Target, a deaminase domain-containing protein from Bacillus pseudomycoides: MGNEPVLEKKSAEFFDELNLKSEQKVPTEGLDKTLNNYRRLKDKADASRSLLPPKYQKEDMTGFKIGNTAYAEVNIKNHFEGELKSFSKYGNLNKNGEVTSVPGWVSSKKLEDRRYYKDVLKVNSDNQIDLEKGYLRDKDTEYKIIEGISDKLKDNYDAEGVIHLYTERDVCLSCDNVLKSFSTDYKNITLNIYDALGNIYKLRNGSIITD
Starting binder, a 75-residue minibinder: MSEKEIRDFKRKFYYYVKKGKIEKAKSLGKDFLEEYRRREGDVFPESFAILFLNYYLDFPQYRKELGELLKIIFN

Co-folded model of the target and the binder:
Amino acid sequence: MGNEPVLEKKSAEFFDELNLKSEQKVPTEGLDKTLNNYRRLKDKADASRSLLPPKYQKEDMTGFKIGNTAYAEVNIKNHFEGELKSFSKYGNLNKNGEVTSVPGWVSSKKLEDRRYYKDVLKVNSDNQIDLEKGYLRDKDTEYKIIEGISDKLKDNYDAEGVIHLYTERDVCLSCDNVLKSFSTDYKNITLNIYDALGNIYKLRNGSIITD
Amino acid sequence: MSEKEIRDFKRKFYYYVKKGKIEKAKSLGKDFLEEYRRREGDVFPESFAILFLNYYLDFPQYRKELGELLKIIFN
């Protein structure tokens, strides 16, 4: 049961390596822990991505690999403790409305069974609601993972726990809306969100928190 | 500084680093941090430190250039 030792360096020791002055302009309390969690979750998401066919290992013009993967570490006592992984192109509904499945990857639910479909939005590439040029974001990995978790929790709105969710691409307005709705329903669950662009935030009871 | 401005920076910085355009990335990073300092003050968010530390760890071939950005944040 070993932790990755590289990511557990003290901040001061790391700053010595970088030859930085001792004077601090950034609150650094807890920095090592946050960085460690980020690195661990990124490694899990990268491992999940490596399971995909070679065509999904190619980078597009933006520098991202094709599609999106997300990895969730879920610790909700007495309800669900485990891992979920999702890929944007896996587990979606086909043209006949039927669920497709790839073993080991989250599948969408039928439309009538979706708890947060009402919170999914049409969003354009500028991250704006756009009914004309936007795409309905119901295949996003964050959304599919949240639907999967909510199915395990059902009406247990007092459930307590922590979710760590890493997604390769930044969370769009639609998935942010879904995450906030989930957080409002399951008010005692802390959601930690991470992406490859270095975004990190926490949701609890529908609001971004700083702890 | 707006969430859109920060998001646009993060995406553009990611692109330059991933495509090996590290001098452009460094210049963009310096401009961003100086503009943030001008508008918001000398104390940077912890998320900026984590952002550039992650790049520093992921791209050891760019340690010098990424280290310069970290020095701006911590000095």
């Amino acid at each position: 049961m070993g932790n990755e030792p590289v990511l557990e360096k003290k901040s001061a020791e790391f700053f010595d390596e970088l030859n930085l002055k001792s004077e601090q302009k950034v609150p650094t309390e807890g920095l090592d822990k946050t960085l460690n969690n980020y690195r661990r979750l990124k490694d899990k998401a990268d491992a999940s991505r490596s399971l995909l066919p070679p065509k999904y290992q190619k980078e597009d013009m933006t520098g991202f690999k094709i599609g999106n993967t997300a990895y969730a570490e879920v610790n909700i006592k007495n309800h669900f403790e485990g891992e979920l992984k999702s890929f944007s192109k896996y587990g979606n509904l086909n043209k006949n409305g039927e669920v497709t499945s790839v073993p080991g990857w989250v599948s969408s639910k039928k439309l009538e069974d979706r708890r947060y479909y009402k919170d999914v939005l049409k969003v354009n590439s500028d991250n704006q609601i756009d009914l004309e040029k936007g795409y309905l974001r119901d295949k996003d990995t964050e959304y599919k993972i949240i639907e999967g978790i909510s199915d395990k929790l059902k009406d247990n709105y007092d459930a307590e726990g922590v979710i760590h969710l890493y997604t390769e691409r930044d969370v769009c307005l639609s998935c942010d809306n879904v995450l906030k709705s989930f957080s409002t329903d399951y008010k005692n669950i802390t959601l930690n969100i991470y992406d490859a662009l270095g975004n990190i935030y926490k949701l609890r009871n529908g609001s971004i928190i700083t702890d | 500084m707006s969430e859109k401005e920060i998001r646009d920076f993060k995406r553009k910085f990611y692109y330059y680093v991933k495509k090996g355009k590290i001098e452009k990335a460094k210049s963009l990073g310096k401009d961003f941090l100086e503009e943030y300092r001008r508008r918001e003050g000398d104390v940077f968010p912890e998320s900026f430190a984590i952002l550039f530390l992650n790049y520093y760890l992921d791209f050891p071939q760019y340690r010098k250039e990424l280290g310069e950005l970290l020095k701006i944040i911590f000095n």

The binding site combined a nonpolar surface with charged edges. Target helix residues Phe14, Phe15, Leu18, Leu31, Leu35 and Tyr38 formed much of the nonpolar part, together with Val26 in a loop. Arg39 and Lys42 of the target made a basic patch, while Glu59, Asp60 and Asp170 supplied negative charge elsewhere. In the starting model, helix 1 of the binder lay along the acidic side and the target's 197–199 segment, and helices 3 and 4 covered the nonpolar surface.

All structures and binding effects described here were computed, not measured, and may be wrong. Each design was compared with the parent sequence, meaning the best sequence up to that point.

## Design 1: Arg7 to Lys, Leu57 to Val

Arg7, in helix 1 of the binder, formed a salt bridge with target Asp170 and touched Asn127. Leu57, in helix 3, rested against target Arg39. The changes were Arg7 to Lys and Leu57 to Val. Predicted binding was unchanged, and the parent sequence was kept. Lys7 lost the salt bridge and came only lightly near target Asn199, while Val57 still touched Arg39. The smaller nonpolar side chain probably sufficed at position 57, and the lost salt bridge carried no visible cost in this pairing.

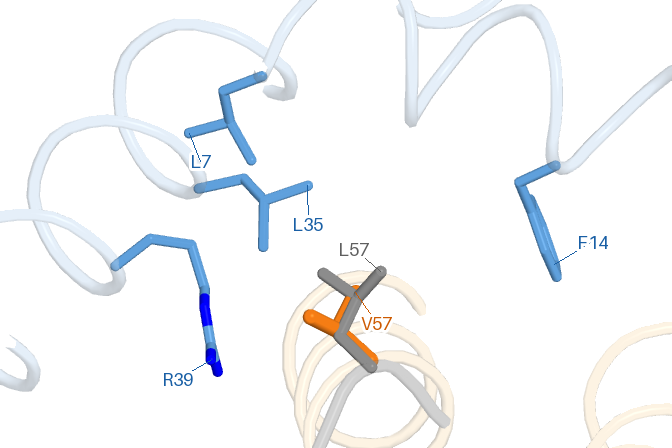
Close-up of Leu57 to Val, with the old side chain in gray, the new one in orange and target residues Leu7, Phe14, Leu35 and Arg39 in blue. The close-ups each come from a single predicted structure, whose polar contacts are dashed; the text counts only contacts that most of the models share.

## Design 2: Tyr14 to Phe, Asp42 to Thr, Leu57 to Arg

Tyr14 of helix 1 packed against target Gly63, Phe64 and Leu197. Asp42, in a binder loop, sat at the margin of target Lys25, and Leu57 again lay on Arg39. The changes were Tyr14 to Phe, Asp42 to Thr and Leu57 to Arg. The set was predicted to be harmless, neither gaining nor losing, so the parent sequence stayed in place. Phe14 kept all three contacts of Tyr14, which suggests that the ring mattered more than the hydroxyl. Thr42 had no steady contact. Arg57 sat close to the like charges of target Arg39 and Lys42 but gained a salt bridge with target Asp43.

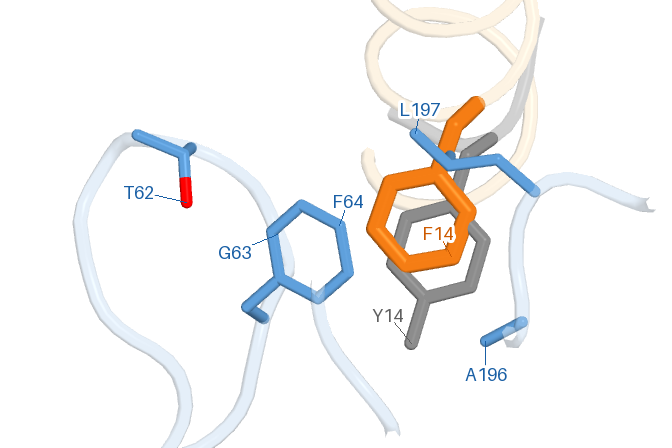
Close-up of Tyr14 to Phe, with target residues Thr62, Gly63, Phe64, Ala196 and Leu197.

## Design 3: Ile50 to Phe, Leu53 to Tyr, Leu57 to Lys

All three positions were in helix 3. Ile50 packed against target Leu31, Thr34, Leu35 and Ile200, Leu53 against Phe14 and Leu35, and Leu57 against Arg39. The changes were Ile50 to Phe, Leu53 to Tyr and Leu57 to Lys. The combination was computed to be unfavorable, and the parent sequence was retained. Phe50 reached further, adding target Tyr38 and Gly198, and Tyr53 kept both of its neighbors, whereas Lys57 had little left with Arg39. The contacts alone do not explain the loss; the larger rings may have fitted less comfortably on this nonpolar surface.

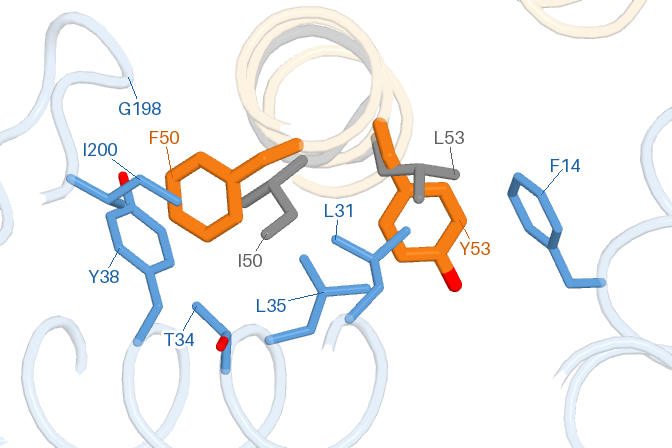
Close-up of Ile50 to Phe and Leu53 to Tyr, with target residues Phe14, Leu31, Thr34, Leu35, Tyr38, Gly198 and Ile200.

## Design 4: Tyr15 to Arg, Glu46 to Gln

Tyr15 of helix 1 packed on target Met61 and Thr62, and Glu46 at the start of helix 3 leaned on target Leu31. The changes were Tyr15 to Arg and Glu46 to Gln. Predicted binding was improved, and this sequence became the new parent. Arg15 kept Thr62 but gave up Met61. Gln46 stayed against Leu31, and its side chain gained hydrogen bonds to the backbone of target Pro27 and Glu29. Those new bonds from a neutral, polar side chain are a plausible source of the gain, though the two changes were not separated.

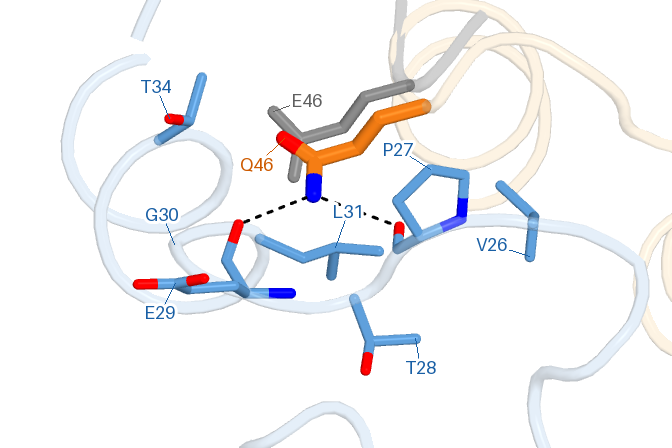
Close-up of Glu46 to Gln, with target residues Val26, Pro27, Thr28, Glu29, Gly30, Leu31 and Thr34.

## Design 5: Lys19 to Arg, Leu70 to Tyr, Phe74 to Ile

In the new parent sequence, the side chain of Lys19 in helix 1 hydrogen-bonded to the backbone of target Asp60 and packed on Met61. In helix 4, Leu70 touched target Leu18, and Phe74 filled a nonpolar area made by Phe15, Leu20 and Val26. The changes were Lys19 to Arg, Leu70 to Tyr and Phe74 to Ile. This was expected to be a weaker binder, and the parent sequence was kept. Arg19 lost the hydrogen bond, Tyr70 held on to Leu18, and Ile74 touched Gln24 and Val26 but not Phe15 or Leu20. The combined loss of polar and nonpolar contacts may account for the result.

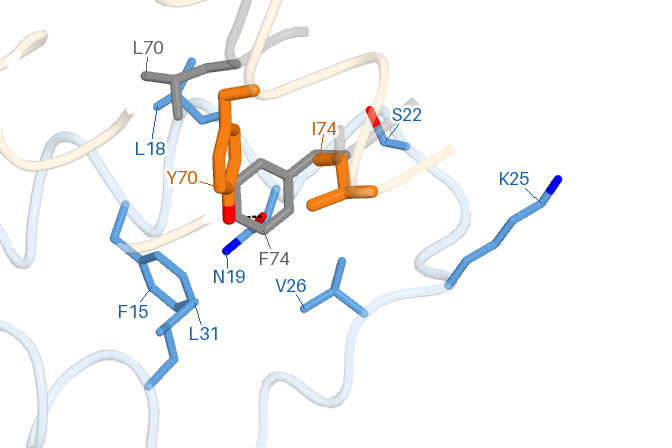
Close-up of Phe74 to Ile and Leu70 to Tyr, with target residues Phe15, Leu18, Asn19, Ser22, Lys25, Val26 and Leu31.

## Design 6: Lys19 to Leu, Ile73 to His

Lys19 made the same hydrogen bond to the Asp60 backbone, and Ile73 of helix 4 packed on target Val26. The changes were Lys19 to Leu and Ile73 to His. Predicted binding was reduced, so the parent sequence carried on. Leu19 only grazed Met61, and His73 had no steady contact with the target. Leucine cannot form the hydrogen bond that lysine made, which probably contributed.

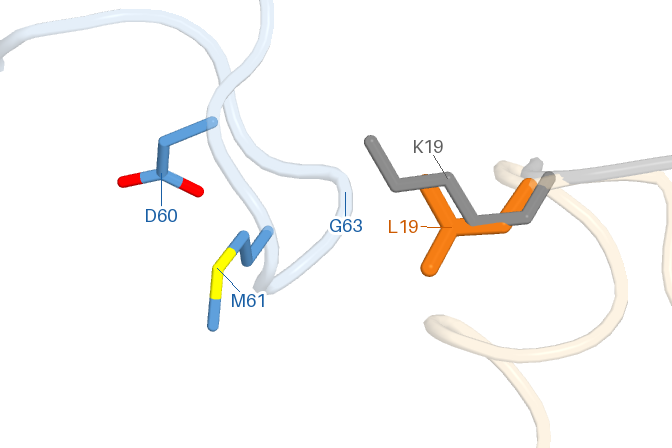
Close-up of Lys19 to Leu, with target residues Asp60, Met61 and Gly63.

## Design 7: Lys10 to Gln, Lys19 to Tyr, Asn54 to Val

Lys10 of helix 1 hydrogen-bonded to target Asn199, and Lys19 to the backbone of Asp60. Asn54, in helix 3, packed on target Tyr38 and hydrogen-bonded to target Arg39 through both its side chain and its backbone. The changes were Lys10 to Gln, Lys19 to Tyr and Asn54 to Val. The set was predicted to be harmful, and the parent sequence was not replaced. Tyr19 in fact made more contacts than lysine, with hydrogen bonds to the backbone of Asp60, Met61 and Gly63. Gln10 touched Leu197 but not Asn199, and Val54 kept only Tyr38. The polar contacts lost at positions 10 and 54 may have outweighed the gains at 19.

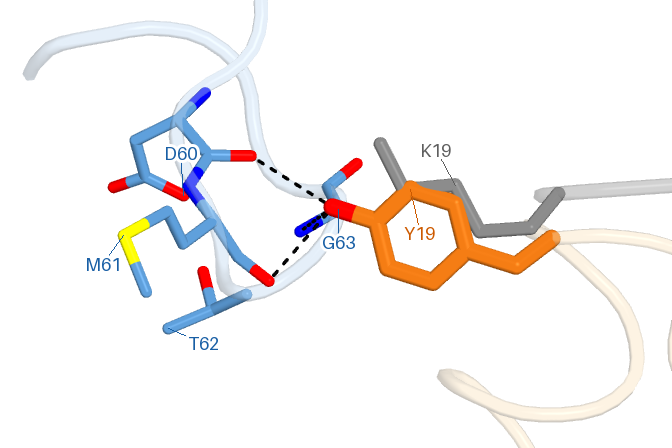
Close-up of Lys19 to Tyr, with target residues Asp60, Met61, Thr62 and Gly63.

## Design 8: Val43 to Trp, Asp58 to Tyr, Lys71 to Trp

Val43, in a binder loop, was only loosely near target Gln24, Lys25 and Pro27. Asp58 of helix 3 formed salt bridges with target Arg39 and Lys42, and Lys71 of helix 4 packed on Leu18 and Leu20. The changes were Val43 to Trp, Asp58 to Tyr and Lys71 to Trp. Predicted binding was weaker, and the parent sequence held. Trp43 packed on Lys25, Val26 and Pro27, and Trp71 kept only Leu20. Tyr58 still touched the basic patch and hydrogen-bonded to target Asp43, but it had no negative charge to pair with Arg39 and Lys42, a likely part of the loss.

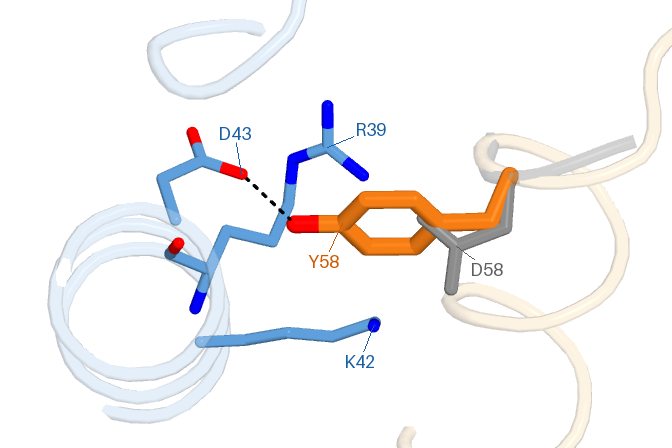
Close-up of Asp58 to Tyr, with target residues Arg39, Lys42 and Asp43.

## Design 9: Lys10 to Ala, Arg11 to Gln, Leu57 to Phe

Lys10 hydrogen-bonded to target Asn199, Arg11 of helix 1 formed a salt bridge with Asp170, and Leu57 packed on Phe14 and Arg39. The changes were Lys10 to Ala, Arg11 to Gln and Leu57 to Phe. This was expected to be a much weaker binder, and the parent sequence remained. Phe57 kept both of its neighbors. Ala10 touched only Leu197, Gln11 lay loosely near Asp170, and the unchanged Lys19 lost its contacts with Asp60 and Met61. The removal of two positive charges from helix 1, on the acidic side of the site, is the likeliest cause.

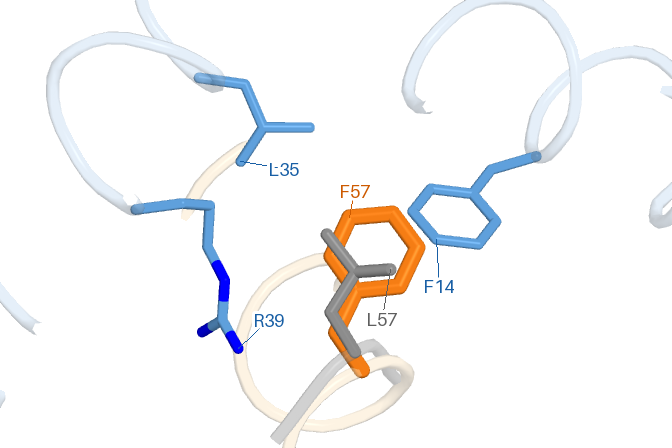
Close-up of Leu57 to Phe, with target residues Phe14, Leu35 and Arg39.

## Design 10: Lys19 to Arg, Leu53 to Met, Ile73 to Lys

Lys19 held the Asp60 backbone, Leu53 packed on target Phe14 and Leu35, and Ile73 on Val26. The changes were Lys19 to Arg, Leu53 to Met and Ile73 to Lys. The set was computed to be unfavorable, leaving the parent sequence as it was. The binder also shifted on the target. Arg19 kept Met61 without the hydrogen bond, Met53 gained Ser11 and Phe15, and Lys73 moved to target Glu23. Placing a charged side chain where isoleucine had met Val26 may have hurt, although the shift makes any single cause uncertain.

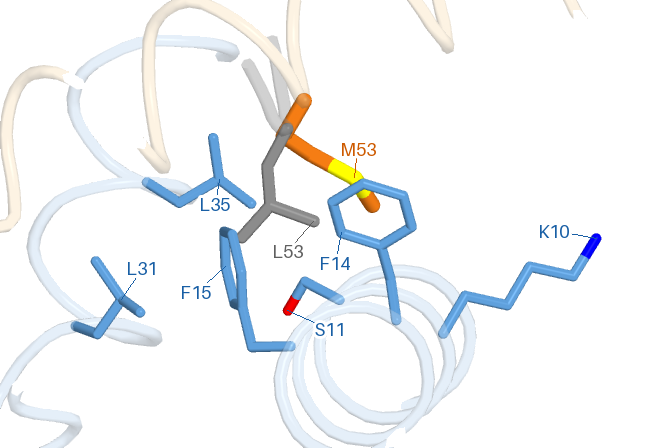
Close-up of Leu53 to Met, with target residues Lys10, Ser11, Phe14, Phe15, Leu31 and Leu35.

## Design 11: Lys10 to Met, Lys19 to Asp

The two lysines again met Asn199 and the Asp60 backbone. The changes were Lys10 to Met and Lys19 to Asp. Predicted binding was much reduced, and the parent sequence was kept. Met10 packed on Leu197 and Asn199 without a hydrogen bond, and Asp19 had no steady contact. A negative charge close to target Glu59 and Asp60 would be expected to repel.

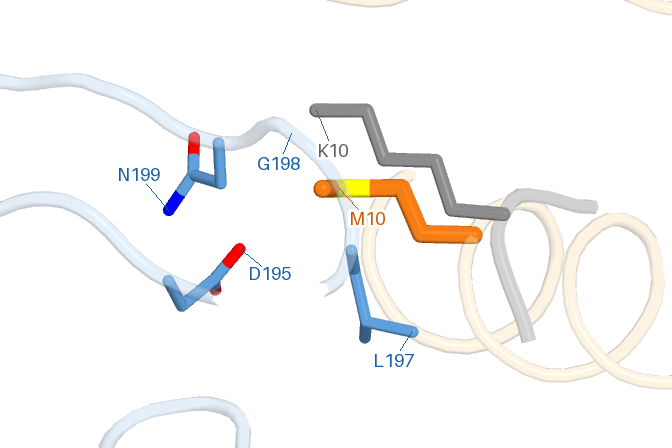
Close-up of Lys10 to Met, with target residues Asp195, Leu197, Gly198 and Asn199.

## Design 12: Ile6 to Val, Tyr55 to Phe, Lys64 to Pro

Ile6 in helix 1, Tyr55 in helix 3 and Lys64 in helix 4 had no steady contact with the target. The changes were Ile6 to Val, Tyr55 to Phe and Lys64 to Pro. The set was predicted to be helpful, and it became the parent sequence. None of the new residues touched the target either. Elsewhere, Lys10 gained Leu197 and Tyr14 gained Ala196, while Gln46 lost its bond to the Glu29 backbone. These mixed shifts do not explain the gain, and no one change can be credited.

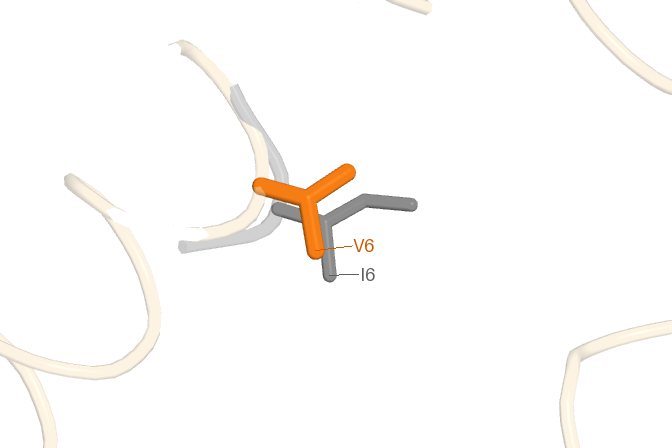
Close-up of Ile6 to Val, where no target residue is close enough to be drawn.

## Design 13: Arg15 to Tyr, Val43 to Glu

Arg15 packed on target Thr62, and Val43 sat loosely near Lys25 and Pro27. The changes were Arg15 to Tyr and Val43 to Glu. Predicted binding was unchanged, and the parent sequence was retained. Tyr15 regained Met61 alongside Thr62, and Glu43 stayed only near Lys25. Position 15 seems to accept either an aromatic or a positively charged side chain.

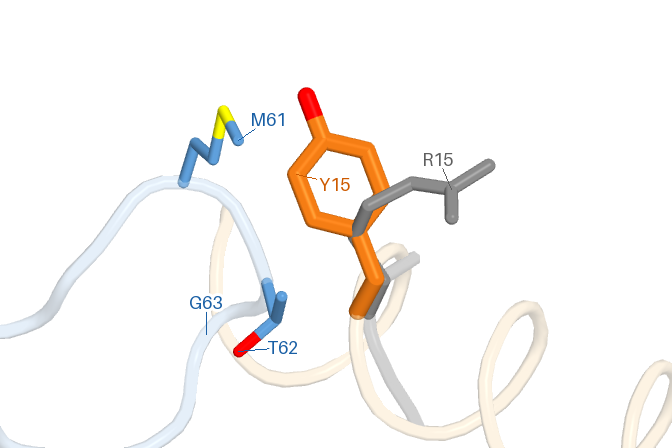
Close-up of Arg15 to Tyr, with target residues Met61, Thr62 and Gly63.

## Design 14: Val43 to Glu, Ile73 to Leu, Phe74 to Glu

Val43 was again loosely placed, Ile73 packed on Val26, and Phe74 packed on Phe15, Leu20, Gln24, Val26, Thr28 and Leu31. The changes were Val43 to Glu, Ile73 to Leu and Phe74 to Glu. The set was predicted to be harmless, with no gain, and the parent sequence stayed. Glu43 packed on Lys25 and hydrogen-bonded to it through its own backbone, while Leu73 and Glu74 lost steady contact. The binder shifted, and Gln46 formed a backbone pairing with target Gln24. The contacts do not clearly explain how so large a nonpolar loss was absorbed.

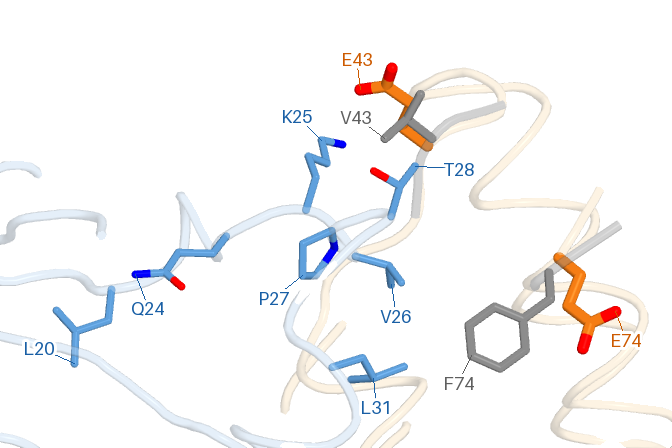
Close-up of Phe74 to Glu and Val43 to Glu, with target residues Leu20, Gln24, Lys25, Val26, Pro27, Thr28 and Leu31.

## Design 15: Arg7 to Phe, Leu57 to Asn, Phe74 to His

Arg7 formed its salt bridge with target Asp170, Leu57 packed on Arg39, and Phe74 covered the same broad nonpolar area. The changes were Arg7 to Phe, Leu57 to Asn and Phe74 to His. Predicted binding was far weaker, so the parent sequence stood. Phe7 barely met Asp170, Asn57 moved to target Leu7, and His74 kept Leu20 and Gln24, with a hydrogen bond to the Leu20 backbone. Losing a charge pair and nonpolar packing together may have been costly, though the set does not show which change mattered most.

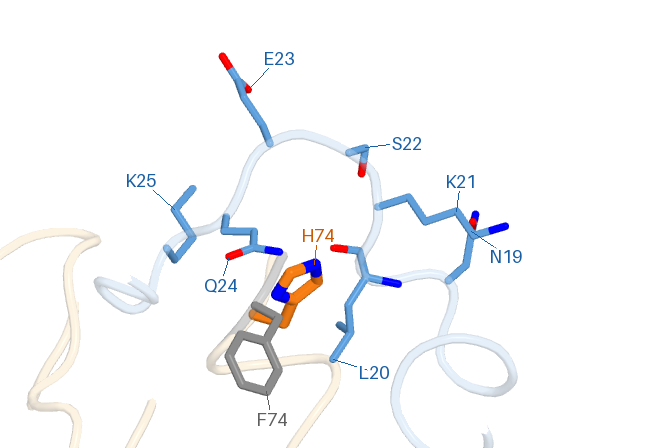
Close-up of Phe74 to His, with target residues Asn19, Leu20, Lys21, Ser22, Glu23, Gln24 and Lys25.

## Final sequence

The best design was the parent sequence from Design 12. It carried Ile6 to Val, Tyr15 to Arg, Glu46 to Gln, Tyr55 to Phe and Lys64 to Pro, and its predicted binding was much stronger than that of the start.

Final binder: MSEKEVRDFKRKFYRYVKKGKIEKAKSLGKDFLEEYRRREGDVFPQSFAILFLNFYLDFPQYRPELGELLKIIFN

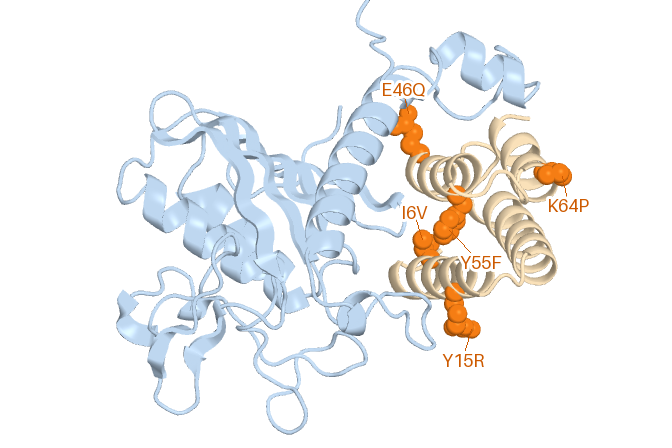
The whole final complex, with the target in pale blue, the binder in pale orange and the side chains that differ from the start as orange spheres.

## What this target wants from a binder

The predictions favor a positively charged helix 1 facing the target's acidic side. Lys19 is the most consistent case: Arg, Leu, Tyr and Asp all appeared in weaker designs, though always with other changes. Lys10, which reaches Asn199, followed the same pattern with Gln, Ala and Met. Arg7 and Arg11 pair with Asp170; lysine was tolerated at 7, but the sets with Phe7 or Gln11 fared far worse. Position 14 wants an aromatic ring, with or without its hydroxyl.

In helix 3, Ile50 and Leu53 suit the nonpolar surface, and larger or reshaped side chains there brought no gain. Asn54 and Asp58 suit the basic patch of Arg39 and Lys42, so polar or acidic groups are favored there. Gln46 is a promising partner for the target's loop backbone. Position 57 is more forgiving, having accepted Val and Arg in neutral sets.

Helix 4 is less certain. Ile73 and Phe74 cover nonpolar target residues, and most sets that replaced them were weaker, yet one with Leu73 and Glu74 held level after a shift. Positions 15 and 43 tolerate variety. Positions away from the target also deserve attention, since changes at 6, 55 and 64 together were predicted to help. The main things to avoid are negative charge at position 19 and the loss of several helix 1 charges at once.